Designing a minibinder against RelE

The target is the mRNA interferase RelE from Pseudomonadota.

Target sequence: MSYELAFYPSAQREWDKLDNSIKQQFKNVLARRLENPRVPSAALHNMPDCYKIKLRRAGYRLVYHVDDNVIVVSVISVGKRERNAVYDTAQNRLHNDE

Starting binder: EDERDRIFERLRRYLARGDRAAARRYFEEVLERFAGDAELLRRLVIFAIRQGALRRYVRRARRALERAQAQ

The predicted pose of the binder on its target:
Amino acid sequence: MSYELAFYPSAQREWDKLDNSIKQQFKNVLARRLENPRVPSAALHNMPDCYKIKLRRAGYRLVYHVDDNVIVVSVISVGKRERNAVYDTAQNRLHNDE
Amino acid sequence: EDERDRIFERLRRYLARGDRAAARRYFEEVLERFAGDAELLRRLVIFAIRQGALRRYVRRARRALERAQAQ
Repeated sequence: MSYELAFYPSAQREWDKLDNSIKQQFKNVLARRLENPRVPSAALHNMPDCYKIKLRRAGYRLVYHVDDNVIVVSVISVGKRERNAVYDTAQNRLHNDE
Repeated sequence: EDERDRIFERLRRYLARGDRAAARRYFEEVLERFAGDAELLRRLVIFAIRQGALRRYVRRARRALERAQAQ
């Protein structure tokens, strides 16, 4: 079953700033995650139902949330890896409902 | 089908005009009026996730979907 992909508005703005090569690398991984989004090795410890995608050579990270009832994968944050900034940003966005 | 498409067209029209208040009022109306339509409610959750003006309704729309699915 393929999940629908959605971006938080703030994550969409971050995505739009990425180079096309970085976008393509993320798209390749996301395509696989949309078929089976709950990847145990990618789970984030303190963020229920949230998972990461790491582009190790490029130094980028993306955080998404999975809702099995809605059947949607929501990108919460994406950016260059530095001191957990992407993860902290995603956590704040999940806690700030509005 | 056609009615669902008209709902999203109207929501998009309000948002395109910058009329956030109208979009919000109409979103609330649709959640109540179509409380039995799980597929529409699922699409409304996804729509709200994508729209900053409707972010406040995501949890409410999820709860409405859960109720529709419990029927």

All structures and binding effects here are computed and would need experiments to confirm them.

The first trial makes two mutations in the binder's fourth helix, R59Q and Q69A. Per the model, binding moves downward from the starting design. R59 only grazes target L94 and D97, while Q69 hydrogen bonds to target N69. Neither replacement keeps a steady contact, though binder R55 now reaches target D97. The lost hydrogen bond is a plausible cause, but the pair is not separated.

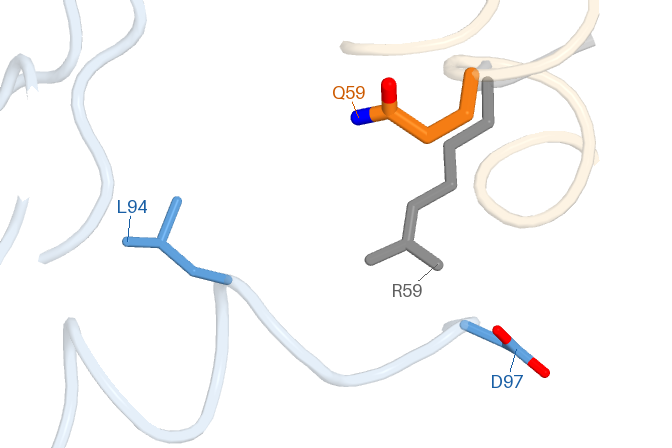
R59Q near target L94 and D97, with the old side chain in gray, the new in orange and target residues in blue. Throughout, dashed lines are the polar contacts of just the one model drawn; some don't hold up in repeat predictions, and the text doesn't count them.

Next comes R62K, in the same helix. According to the prediction, it makes the binder far better at holding the target. Lysine keeps arginine's salt bridge to target D67 and also rests against target V70. Its slimmer tip may let it pair charges while laying its carbon chain on the valine. This design becomes the running best.

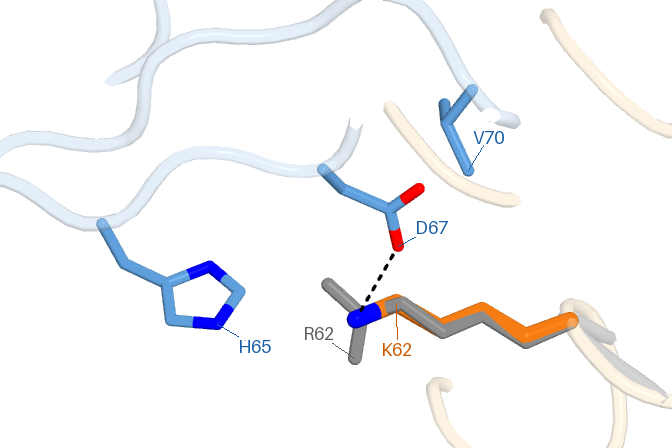
R62K with target H65, D67 and V70.

With R55W and K62R together, the binder is predicted to bind far less tightly. In the running best, R55 on the fourth helix hydrogen bonds to target Y8, forms a salt bridge with target D97, and lies against both and target P9. The variant has no reliable placement on the target. Since K62R undoes the previous gain, tryptophan's own effect is unknown.

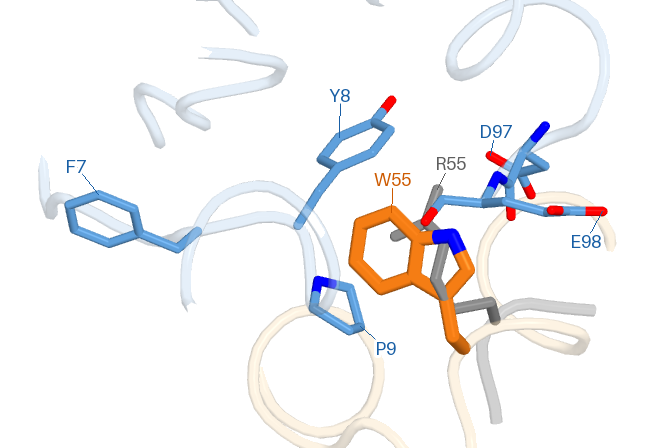
R55W among target F7, Y8, P9, D97 and E98.

R55I, tried alone, leaves predicted affinity compromised. Isoleucine still touches target Y8, but gives up the hydrogen bond to it and all contact with target P9 and D97. Hydrocarbon alone seems insufficient beside this aspartate.

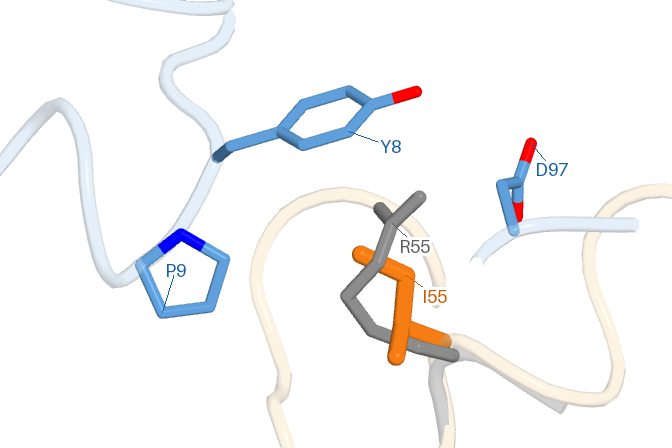
R55I with target Y8, P9 and D97.

After R55H, modelled binding moves neither up nor down to any clear degree. Histidine sits against target Y8 and D97 and hydrogen bonds to D97. Read alongside isoleucine, this suggests that the position benefits from a polar link to the aspartate, which need not be a salt bridge. The running best keeps R55.

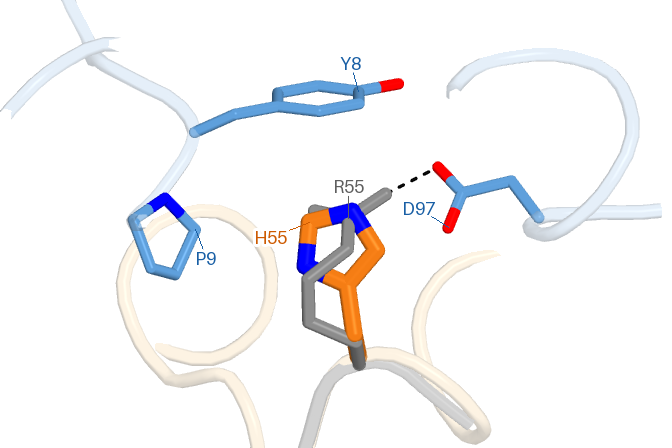
R55H with target Y8, P9 and D97.

The following trial is L65G, which the prediction says makes the binder much worse at holding the target. L65, on the fourth helix, covers target V70, and without it the model cannot settle on a bound arrangement. Glycine removes a hydrophobic contact and tends to loosen helices, and either could matter.

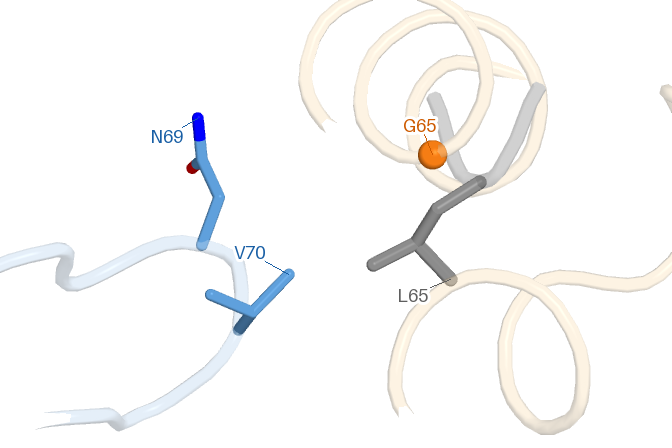
L65G beside target N69 and V70.

With R42F and R59Y, the modelled binder appears to bind far less tightly, and its position becomes uncertain. R42, on the third helix, touches target V70 and hydrogen bonds to its backbone, a bond phenylalanine's side chain cannot make. R59 forms a salt bridge with target E98 in the running best, which tyrosine cannot reproduce. The loss cannot be assigned to either alone.

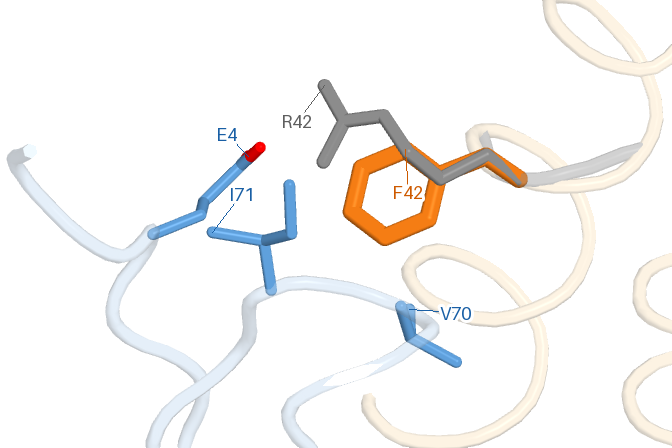
R42F laid onto the earlier design's pose, with target E4, V70 and I71.

Predicted affinity for the pair R50M and Q69D is reduced. R50, on the third helix, forms a salt bridge with target E4, hydrogen bonds to the backbone of target L5 and touches target A6. Methionine retains only the A6 contact, while aspartate at binder position 69 loses the bond to target N69. Both mutations remove polar links, so either may contribute.

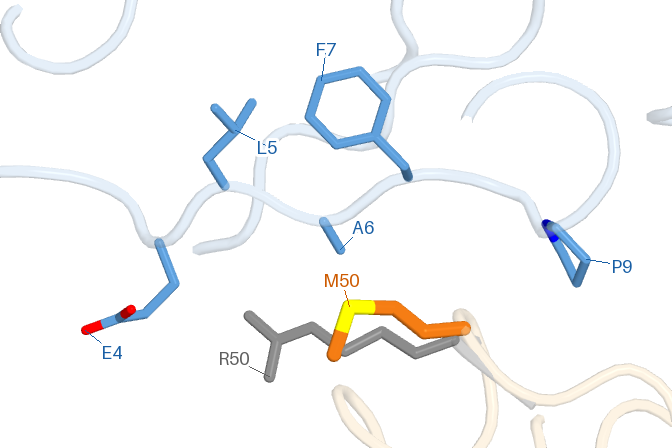
R50M with target E4, L5, A6, F7 and P9.

Per the model, binding after I46Y and E66K moves sharply downward, and no dependable complex emerges. I46, on the third helix, nestles among target E4, V70 and V72, whereas E66, on the fourth, only brushes target N69. A tyrosine may be too large for isoleucine's space, though the charge reversal could also play a part.

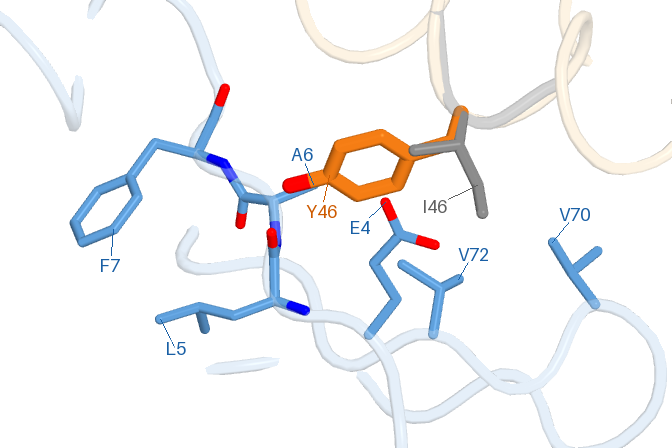
I46Y laid onto the earlier design's pose, with target E4, L5, A6, F7, V70 and V72.

According to the prediction, V45Y leaves the binder far worse at holding the target. V45, on the third helix, sits against target V70, and with tyrosine the binding geometry is no longer well defined. The likely reason is crowding, since binder R42, I46, K62 and L65 all gather around the same valine.

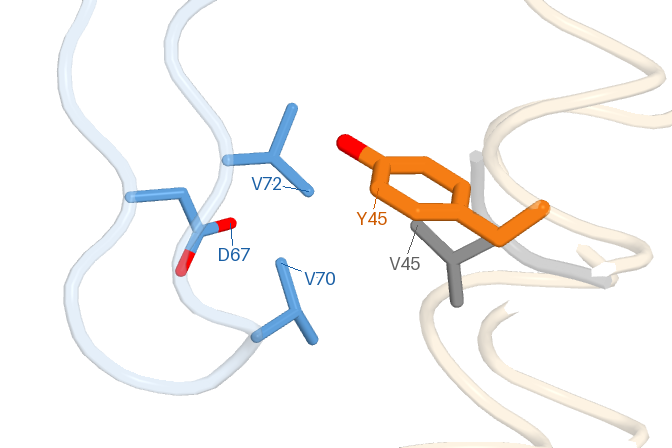
V45Y with target D67, V70 and V72.

With Q69L, the binder appears in the model to bind less tightly. Leucine touches target N69 but cannot hydrogen bond to it, and binder L65 now touches N69 too. Further away, binder R59 leaves target E98 and takes over the salt bridge to target D97 from binder R55. The result suggests that nonpolar contact does not replace glutamine's hydrogen bond, although the rearrangement complicates that reading.

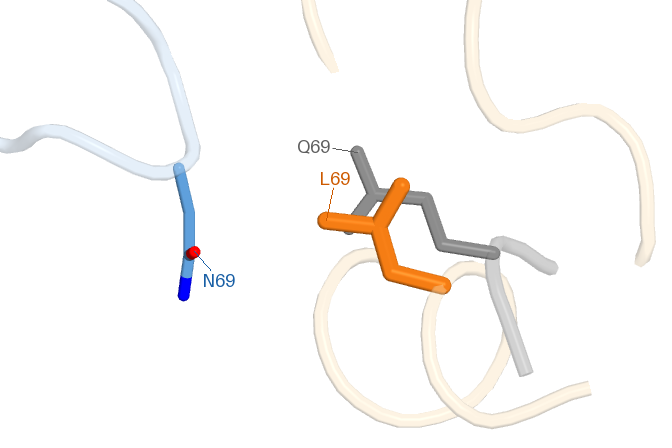
Q69L beside target N69.

For R59P, predicted affinity is essentially unaltered. The contact and salt bridge with target E98 disappear, while binder R55 gains a hydrogen bond to the backbone of target R93. The E98 pairing thus seems dispensable. Proline usually disrupts helices, and the contacts do not explain why it is tolerated here. The running best keeps R59.

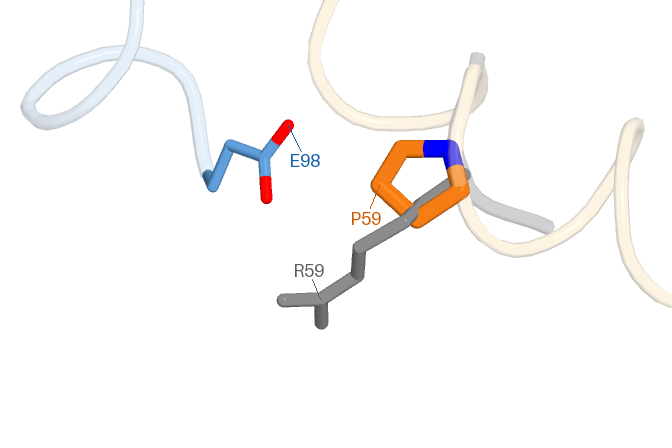
R59P near target E98.

After K62M, modelled binding falls steeply, with no trustworthy fit to the target. Methionine resembles lysine in length and could plausibly cover target V70, but it has no charge to offer target D67. Together with the arginine result, this suggests that the site needs both positive charge and lysine's shape.

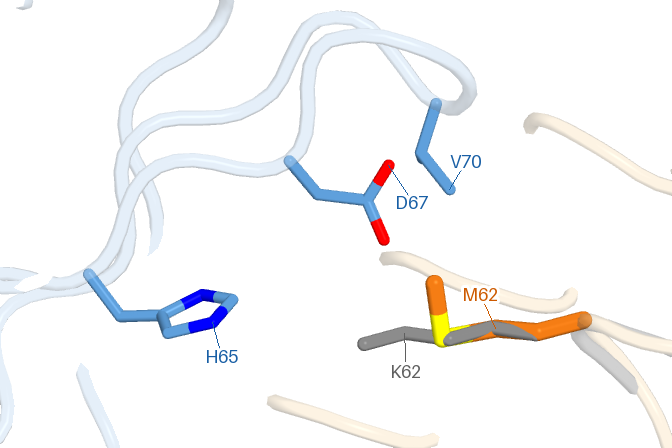
K62M laid onto the earlier design's pose, with target H65, D67 and V70.

L65I is predicted to make the binder much worse at holding the target. Isoleucine scarcely reaches target V70, and binder R42 shifts its backbone hydrogen bond from target V70 to target N69. The two isomers differ in where they branch, so, as with glycine, the loss probably reflects poor coverage of the valine.

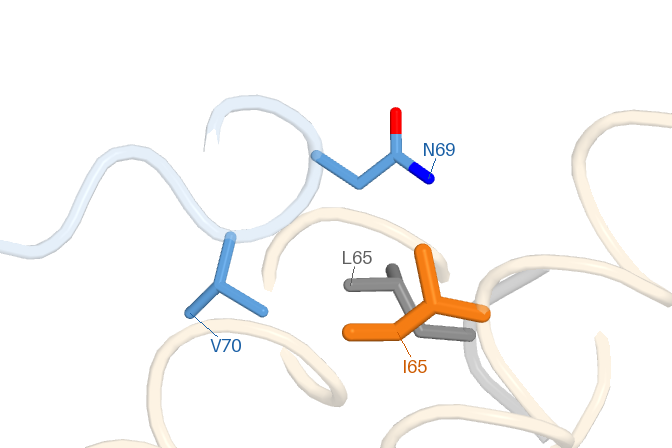
L65I beside target N69 and V70.

With R59E, the binder is expected to bind about as tightly as the running best. Glutamate gives up the salt bridge to target E98 and finds no steady partner. That even a charge reversal is tolerated supports the view that this position contributes little. The mutation is not carried forward.

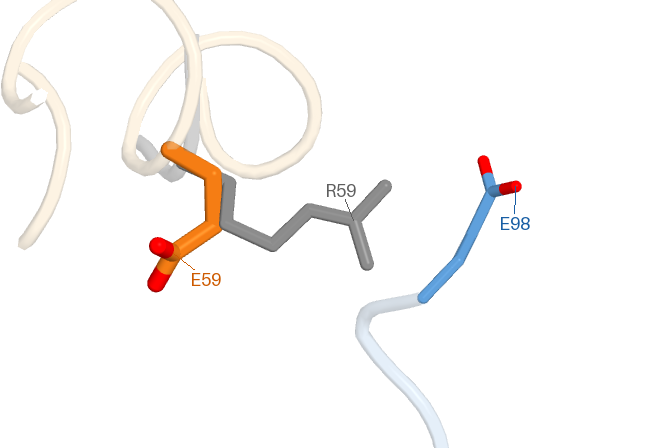
R59E near target E98.

Combining G52A and R55H, both in the fourth helix, improves predicted affinity. Glycine hardly reaches target P9, whereas alanine's methyl group rests on it. Histidine again touches target Y8 and hydrogen bonds to target D97, and binder R59 loses its salt bridge to target E98. Since R55H alone was neutral, the gain probably comes from alanine, which may also steady the helix, though the two could cooperate. This becomes the running best.

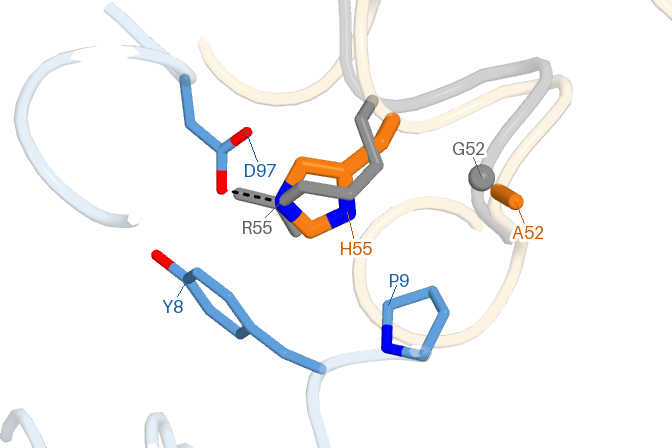
G52A and R55H with target Y8, P9 and D97.

That design, carrying G52A, R55H and R62K, is the best overall. It is predicted to bind far better than the starting binder, with a confidently modelled interface.

Final binder: EDERDRIFERLRRYLARGDRAAARRYFEEVLERFAGDAELLRRLVIFAIRQAALHRYVRRAKRALERAQAQ

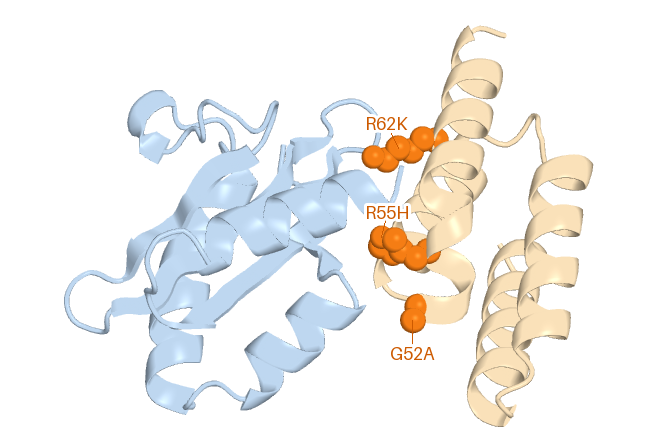
The final complex, with the target in pale blue, the binder in pale orange and side chains that differ from the start as orange spheres.

The predictions favor a close fit around target V70, supplied by the binder's V45, I46 and L65, with R42 bonding to the target backbone. Binder position 62 does best as lysine, which reaches both target D67 and V70. Near the target's N-terminus, they favor a small side chain, alanine, at binder position 52 against target P9, and arginine or histidine at 55 to link target Y8 and D97. Binder I49 also touches target Y8 but was never varied.

They also favor keeping binder Q69 for its hydrogen bond to target N69 and, less certainly, binder R50 for target E4 and the L5 backbone. Binder position 59 appears permissive. The changes to avoid are bulky aromatics around target V70, shrinking or rebranching binder L65, removing the charge at binder position 62, and trading the polar groups at 55 or 69 for hydrocarbon.